# Substitutions in a minibinder against a DNA repair methyltransferase

The binder covers a patch of helices and loops on the methylated-DNA--protein-cysteine methyltransferase of Petrotogaceae, where nonpolar side chains lie among charged ones, many of them lysines. This 83-residue minibinder meets the patch mainly through its third and fourth helices.

Target sequence: MKTILSTDPGDIVIHIEGEKIVKIEFAKIKTSQIYDDKSKKFYDIIYSFLFGKLERVPITCFDMPGKTHFAKKVYNYLYMTEKGTVISYKELAQKVGNEKAYRVVGNLMKNNPLPIIIPCHRVIKSNGELGNFTPGIEWKEYLLNLEKYSIRR

Starting binder: MEELFEEVKRYFKENLGEESLEIADLLIEIAKKIDDEEDLETLLKILKFEAKFVKEYYDKEEIEKAKEDMKKYIENFLEINNQ

This is the structural model for those sequences.
């Protein structure tokens, strides 16, 4: 099952299995918003997180990703960050106990199955540059702007 | 910290009913095993907001499942962050 939330840069595709969001994808093509009665709850939750007052997508809506102990620590710590804040790849690696693993952290951000929910868009370079974002840097800028983080030129 | 524990219990009682205090106490006791005080504070705030969210979006059957999901989350967090 899936639902689609259309935004200015494109579509957010929300994949649902049972009672859990299992994947989030970005598409550059904008379509009409599509949801049915069964998926409307998850549409509304993501909408309220992005545009409303919901601080986090609730833990009851997904399973924490990560196939290794380190990956689970990284994703979980990132989930615990607040809207409007950022952290560097190196700082995130340090927080979870291995500062030298910042390249692994970068790969975990690239391979995050639940962007938005696990807010990899908040992870930036130490020098303040945004770095890469797999769906496109415009999505990273958009998500940070929604969280009212002031992006430097 | 004691104020945040009581706040979590108050949110559970107000949003999920007095019978929810048993699970709230259990969740707090599991969370107390977390060594990092900042992580503990954040988790308690997450639990507080989960109670409010569950009331707003879930029916009775979903609420019971959500309580188990909260327990699972904190137990997994503790496992991940134990040395």
């Amino acid at each position: 099952m899936k639902t689609i939330l259309s935004t200015d840069p494109g579509d957010i595709v929300i994949h649902i299995e049972g009672e859990k969001i299992v994947k989030i994808e970005f598409a550059k093509i904008k379509t009409s918003q599509i949801y049915d009665d069964k998926s409307k709850k998850f549409y509304d939750i993501i909408y309220s997180f992005l545009f409303g007052k919901l601080e986090r997508v609730p833990i009851t809506c997904f399973d924490m990703p990560g196939k290794t102990h380190f990956a689970k620590k990284v994703y979980n710590y990132l989930y615990m960050t607040e809207k409007g804040t950022v952290i560097s790849y190196k700082e995130l690696a340090q927080k979870v106990g291995n500062e030298k693993a910042y390249r692994v952290v970068g790969n975990l951000m690239k391979n995050n199955p639940l962007p938005i929910i696990i807010p990899c868009h908040r992870v930036i370079k130490s020098n303040g540059e945004l770095g890469n974002f797999t769906p496109g840097i415009e999505w990273k800028e958009y998500l940070l702007n929604l969280e009212k983080y002031s992006i430097r030129r | 910290m004691e104020e945040l524990f009581e706040e979590v219990k108050r949110y559970f009682k107000e949003n999920l009913g007095e019978e929810s205090l048993e699970i709230a106490d259990l969740l707090i006791e599991i969370a107390k095993k977390i060594d990092d005080e900042e992580d503990l504070e954040t988790l308690l705030k997450i639990l507080k907001f989960e109670a409010k969210f569950v009331k707003e979006y879930y029916d009775k059957e979903e609420i019971e499942k959500a309580k188990e999901d909260m327990k699972k989350y904190i137990e997994n967090f503790l496992e991940i962050n134990n040395q």

All structures and binding effects described here are computed, not measured. Each variant is built on and compared with the template, meaning the best design so far.

## Tyr57 to Gly and Tyr58 to Leu

Q: How does Tyr57 to Gly with Tyr58 to Leu look for binding?

A: Poor; predicted binding deteriorates. Tyr58 rests against the target's Lys41 and Thr60 and hydrogen-bonds to Thr60, whereas leucine only grazes Lys41. Glycine gives up Tyr57's faint contacts and may loosen the helix. Either substitution could be responsible.

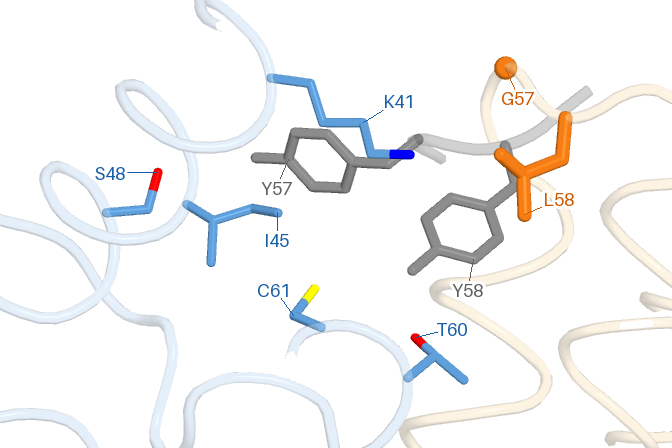
Tyr57 to Gly and Tyr58 to Leu near target Lys41, Ile45, Ser48 and Thr60, with old side chains gray, new ones orange and target residues blue. Each close-up shows one of several predicted models, with close polar atoms joined by dashes; the text counts only contacts that most of the models share.

## Glu50 to Asn

Q: Is the interaction likely to be reinforced by Glu50 to Asn?

A: No, it is predicted to stay much as it is. Both side chains lie against target Pro58 and Ile59 and hydrogen-bond to the Ile59 backbone, suggesting that the charge is dispensable. The template keeps Glu50.

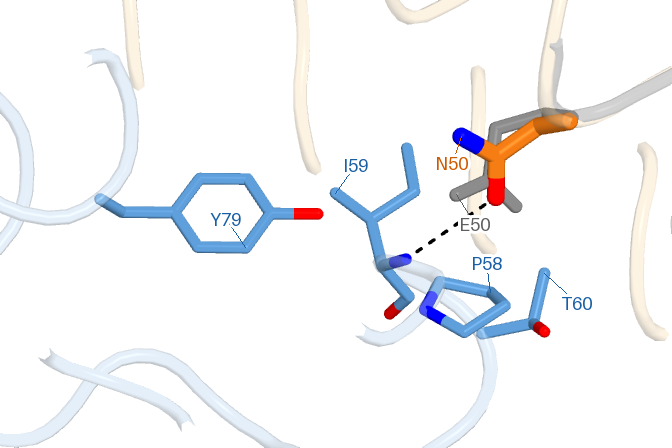
Glu50 to Asn near target Pro58 and Ile59.

## Glu38 to Asp and Glu62 to Met

Q: Does Glu38 to Asp with Glu62 to Met impair binding?

A: No; modelled binding is essentially intact. Position 38 hardly reaches the target. Methionine forfeits Glu62's salt bridge to target Lys41 but also removes a negative charge beside target Glu19, so the effects may cancel. Neither substitution is kept.

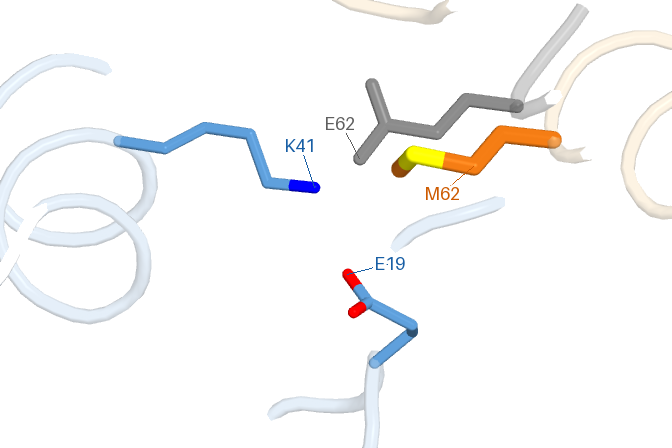
Glu62 to Met near target Glu19 and Lys41.

## Phe77 to Gln

Q: True or false: the Phe77 to Gln variant would outperform the template.

A: False, the two are predicted to roughly tie, and Phe77 stays. The ring's packing against target Asn76 and Met80 gives way to a hydrogen bond with Asn76, which may compensate.

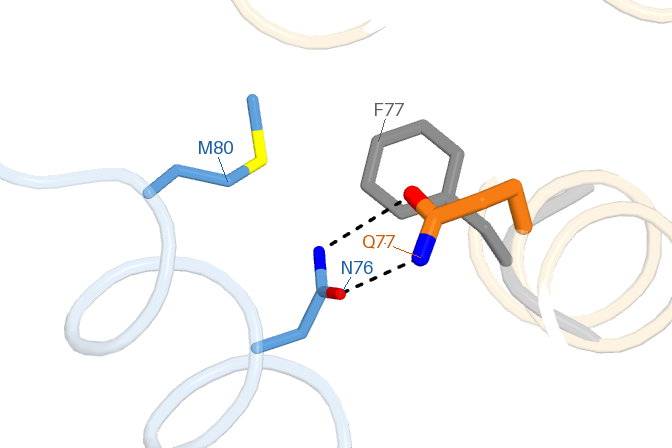
Phe77 to Gln near target Asn76 and Met80.

## Ile46 to Val and Asn81 to Asp

Q: How does Ile46 to Val with Asn81 to Asp look for binding?

A: Poor; computed binding weakens. Ile46 reaches target Arg56 and Ile59, but the shorter valine misses Ile59. Aspartate loses Asn81's glancing contact with target Lys73. Reduced nonpolar packing is a plausible cause, though neither substitution is tested alone.

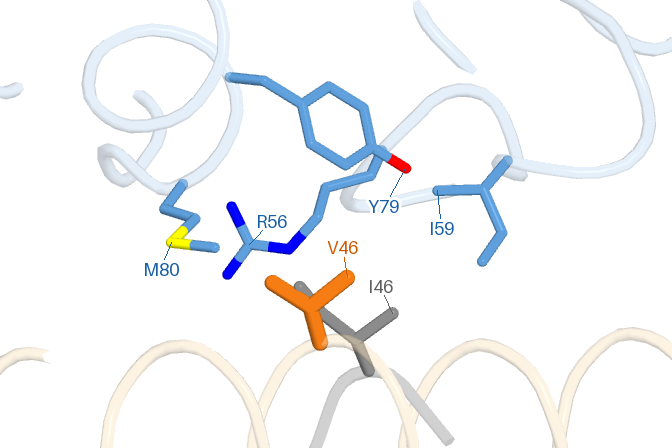
Ile46 to Val near target Arg56 and Ile59.

## Ile46 to Ser and Asp69 to Ser

Q: Are Ile46 to Ser and Asp69 to Ser likely to reinforce the interaction?

A: No, they are predicted to undermine it severely. The variant cannot be placed reliably, so its contacts are unknown. Small, polar serines probably replace neither Ile46's packing nor Asp69's salt bridge to target Lys20.

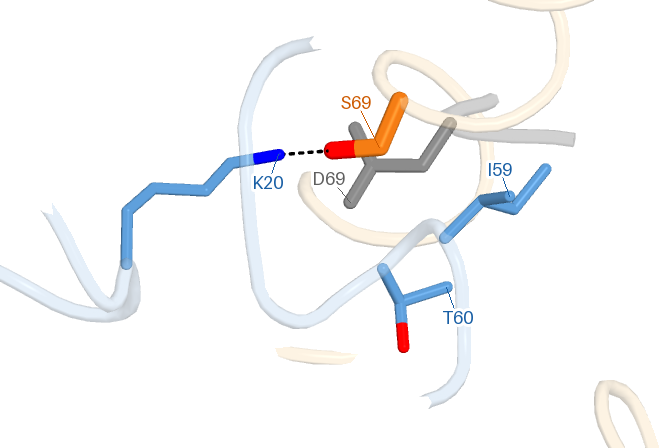
Asp69 to Ser near target Lys20 and Thr60.

## Glu50 to Val

Q: Does Glu50 to Val impair binding?

A: Yes, predicted binding is greatly impaired, and no dependable bound arrangement emerges. Valine's side chain cannot hydrogen-bond to the backbone of target Ile59. Since asparagine keeps that bond and is tolerated, this position seems to need a polar group.

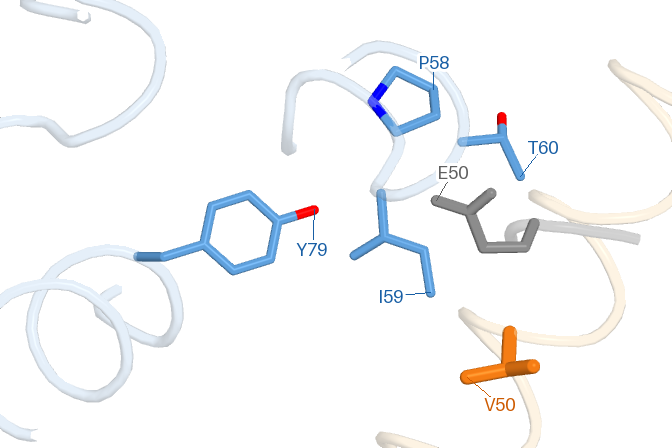
Glu50 to Val, superimposed on the template's pose, near target Pro58 and Ile59.

## Ile80 to Leu

Q: True or false: the Ile80 to Leu variant would bind better than the template.

A: False, a near tie is expected, and Ile80 stays. Leucine still touches target Lys72, loses Lys73, and exchanges a backbone hydrogen bond to His69 for packing. The site appears to accept either shape.

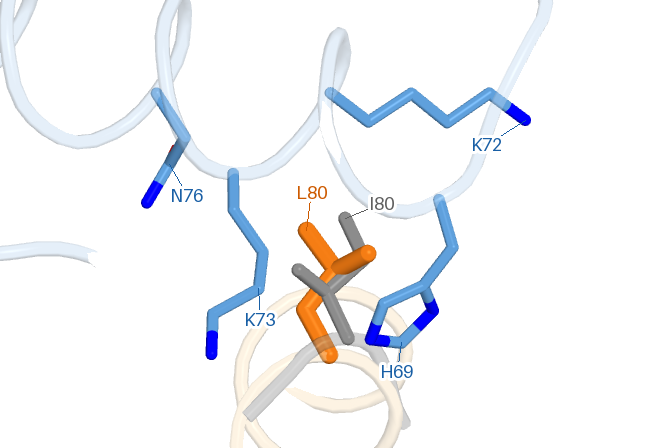
Ile80 to Leu near target His69, Lys72 and Lys73.

## Asp39 to Lys and Phe53 to Leu

Q: How does Asp39 to Lys with Phe53 to Leu look for binding?

A: Poor; modelled binding declines. Position 39 shifts from target Met80 to Tyr77 and reverses its charge, which may not suit the nearby target Lys95. Position 53 leaves target Ile45, Pro58 and Cys61 for Leu54. The two effects cannot be separated.

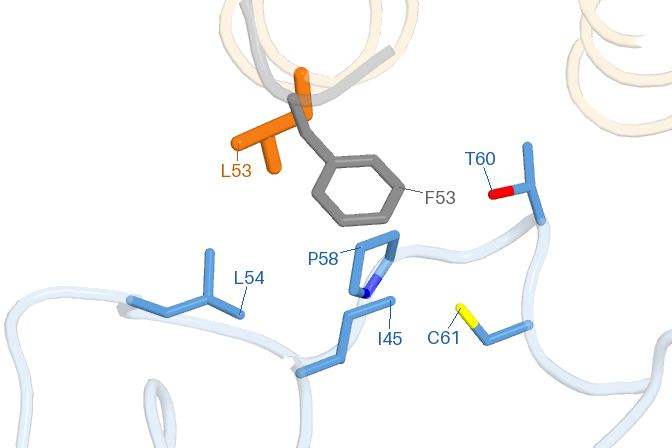
Phe53 to Leu near target Ile45, Leu54, Pro58 and Cys61.

## Glu38 to Lys

Q: Is the interaction likely to be reinforced by Glu38 to Lys?

A: No, little change is predicted, and Glu38 stays. Glutamate only brushes target Lys95, and lysine finds no lasting partner. The position is probably too peripheral for its charge to matter.

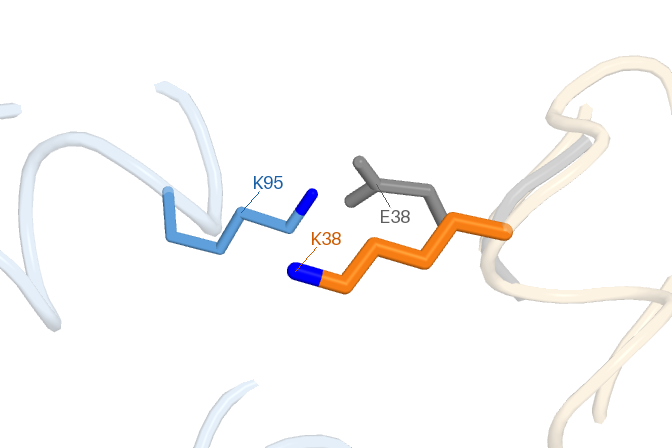
Glu38 to Lys near target Lys95.

## Phe49 to Glu and Glu50 to Asn

Q: Does Phe49 to Glu with Glu50 to Asn impair binding?

A: No, the pair improves predicted binding, and both enter the template. Phe49 has no stable partner, whereas Glu49 forms a salt bridge with target Arg56. Binder Lys45 also pairs with target Glu82, and Asn50 preserves the bond to the target's Ile59 backbone. Because Asn50 alone makes little difference, Glu49 probably drives the gain, though it may depend on its new neighbour.

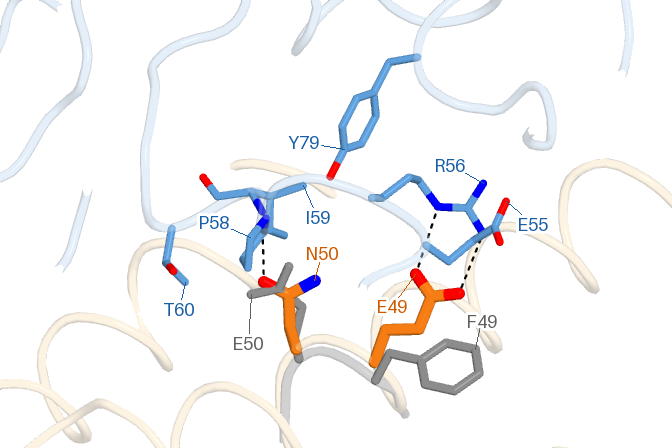
Phe49 to Glu and Glu50 to Asn near target Arg56, Pro58 and Ile59.

## Ile46 to Trp and Phe77 to Gln

Q: True or false: Ile46 to Trp with Phe77 to Gln would outperform the template.

A: False, it is predicted to underperform badly, with no trustworthy placement on the target. Gln77 is tolerated in the starting design, so suspicion falls on tryptophan, which may be too bulky for Ile46's place among target Arg56, Ile59 and Tyr79.

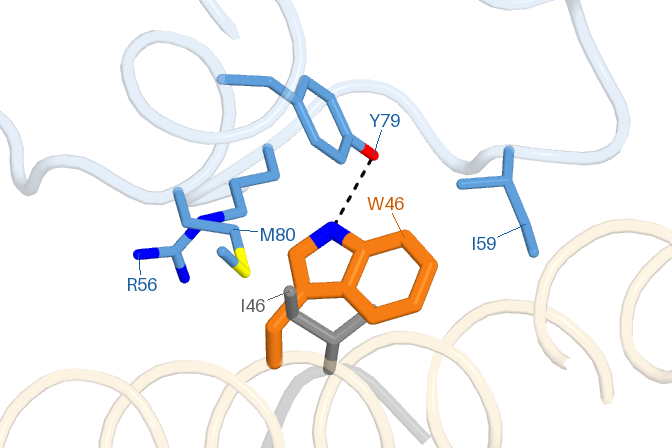
Ile46 to Trp near target Arg56, Ile59 and Tyr79.

## Phe53 to Ala

Q: How does Phe53 to Ala look for binding?

A: Very promising: predicted binding improves greatly, and Ala53 joins the template. Alanine keeps contact with target Pro58 while giving up Ile45 and Cys61. Meanwhile, binder Tyr57 gains packing against target Asp44 and a hydrogen bond to Ser48, and binder Tyr58 gains a hydrogen bond to the target's Thr60 backbone. Despite its own contacts, the large ring may have kept these tyrosines from settling onto the surface.

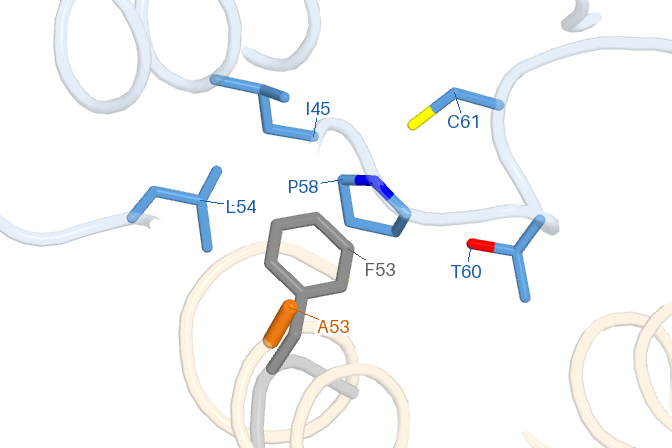
Phe53 to Ala near target Ile45, Pro58 and Cys61.

## Ala53 to Gly and Ala66 to Leu

Q: Are Ala53 to Gly and Ala66 to Leu likely to reinforce the interaction?

A: No, the modelled interaction is sharply undermined. Gly53 only skims target Leu54 and Pro58, while Leu66 sits against target Thr60 as alanine does. Glycine may cost packing and helix stability, and leucine may crowd the interface. Binder Glu49 also ends up near the like-charged target Glu82.

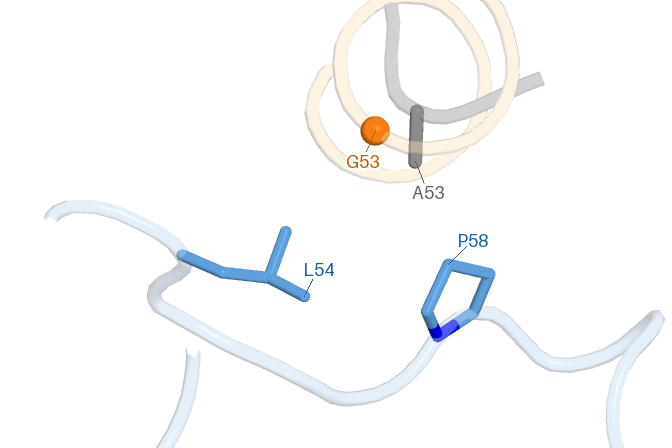
Ala53 to Gly near target Leu54 and Pro58.

## Asp39 to Glu

Q: Does Asp39 to Glu impair binding?

A: No; computed binding is about the same, and Asp39 stays. In this template, aspartate lies against target Met80 and forms a salt bridge with Lys95, while glutamate merely grazes Met80. The contacts do not explain why this costs so little.

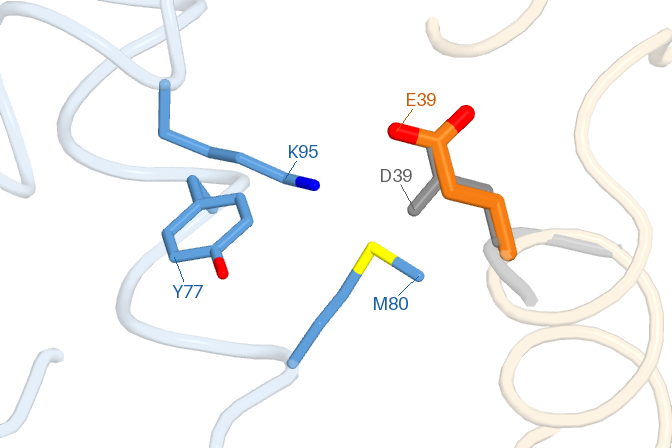
Asp39 to Glu near target Met80 and Lys95.

## Ile80 to Val and Gln83 to Asn

Q: True or false: Ile80 to Val with Gln83 to Asn would outperform the template.

A: False, the predictions are about level, and neither is kept. Valine preserves the contacts with target His69, Lys72 and Lys73. Asparagine loses Gln83's hydrogen bond to His69, perhaps offset by valine's added packing there.

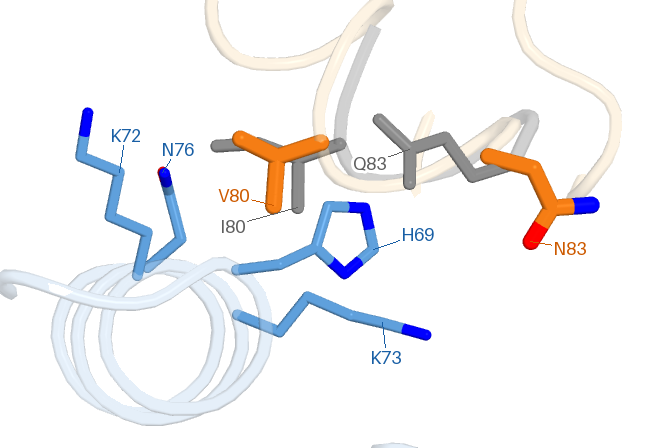
Ile80 to Val and Gln83 to Asn near target His69, Lys72 and Lys73.

## Tyr57 to Phe and Tyr58 to Gln

Q: How does Tyr57 to Phe with Tyr58 to Gln look for binding?

A: Poor; binding is expected to deteriorate. Phe57 still packs but lacks the hydroxyl that bonds to target Ser48. Gln58 retains a hydrogen bond to target Thr60, yet loses the bond to its backbone and the ring's packing. Both losses may contribute.

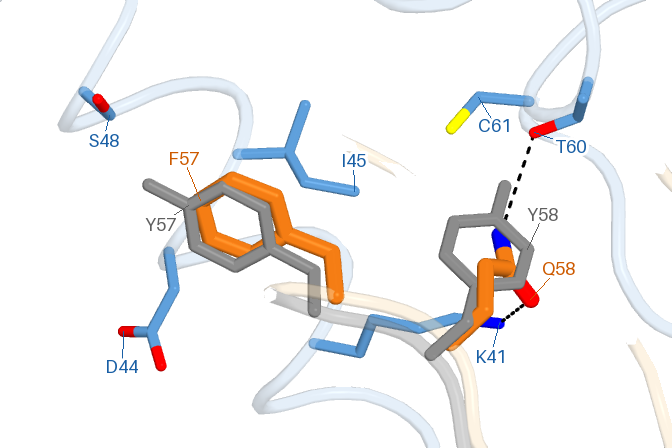
Tyr57 to Phe and Tyr58 to Gln near target Lys41, Asp44, Ser48 and Thr60.

## Asn50 to His and Tyr57 to Val

Q: Is the interaction likely to be reinforced by Asn50 to His with Tyr57 to Val?

A: No, it is predicted to be much weaker. Histidine keeps Asn50's contacts and adds a hydrogen bond to target Tyr79, but Val57 loses target Asp44 and Ser48. Binder Ala53 also leaves target Pro58, and binder Tyr58 loses its bond to the target's Thr60 backbone. The missing tyrosine, the bulkier histidine or both may disturb the fit.

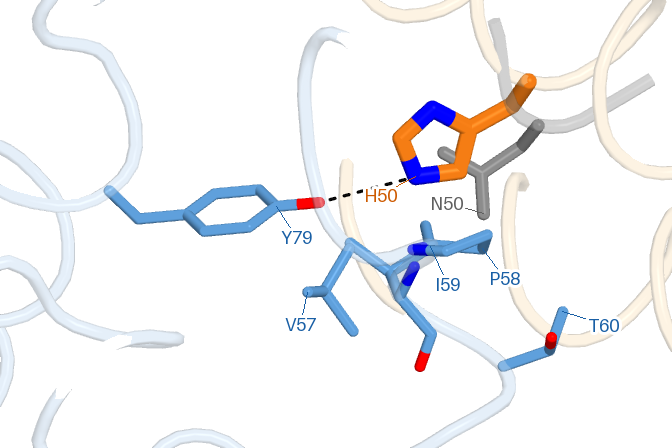
Asn50 to His near target Pro58, Ile59 and Tyr79.

## Ile80 to Val

Q: Does Ile80 to Val on its own impair binding?

A: No; predicted binding is largely unchanged, and Ile80 stays. Valine still meets target Lys72 and Lys73, and the backbone hydrogen bond to target His69 persists. Isoleucine's extra carbon seems to add little.

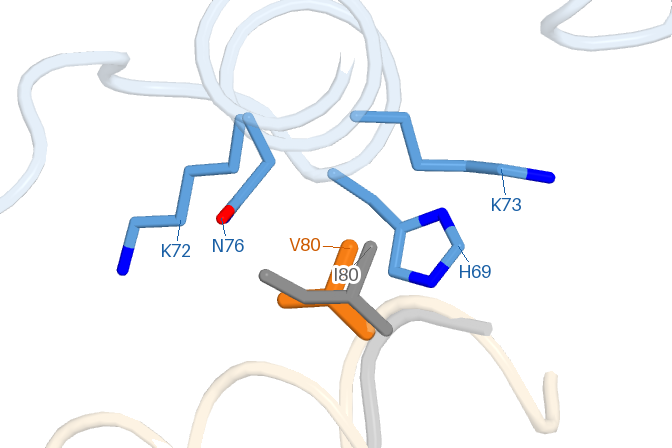
Ile80 to Val near target His69, Lys72 and Lys73.

## The resulting design

The best design carries Phe49 to Glu, Glu50 to Asn and Phe53 to Ala. It is predicted to bind far better than the starting binder, and its interface is modelled with confidence.

Final binder: MEELFEEVKRYFKENLGEESLEIADLLIEIAKKIDDEEDLETLLKILKENAKAVKEYYDKEEIEKAKEDMKKYIENFLEINNQ

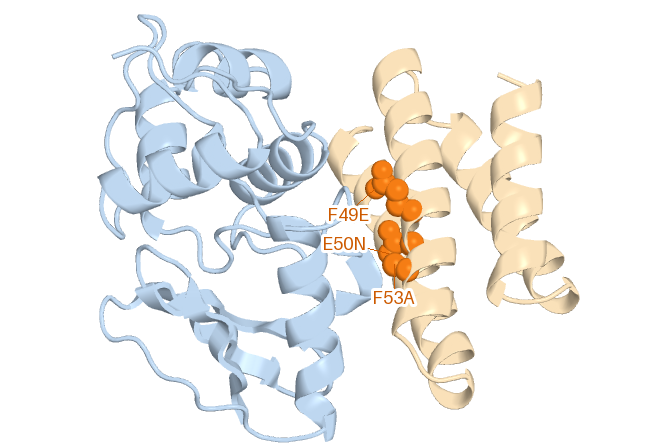
The final complex, with the target pale blue, the binder pale orange and side chains that differ from the start as orange spheres.

## What this target wants from a binder

The predictions favor an interface centred on target Arg56, Pro58, Ile59 and Thr60. On the binder, they favor a medium-sized nonpolar side chain such as isoleucine at 46, an acid at 49, a hydrogen-bonding side chain at 50 and alanine at 53. Tyrosines at 57 and 58 then supply both packing and hydrogen bonds. Binder Ala66, Asp69, Met70 and Tyr73 support this centre from the fourth helix, though their individual contributions are untested. Positions 38, 62, 77, 80 and 83 tolerate the substitutions tried.

The predictions argue against valine at 50 and prefer alanine to phenylalanine at 53. With less certainty, because the substitutions come in pairs, they also discourage shrinking or greatly enlarging Ile46, replacing the tyrosines at 57 and 58, and introducing Lys39, His50, Gly53, Leu53, Leu66 or Ser69 into the binder.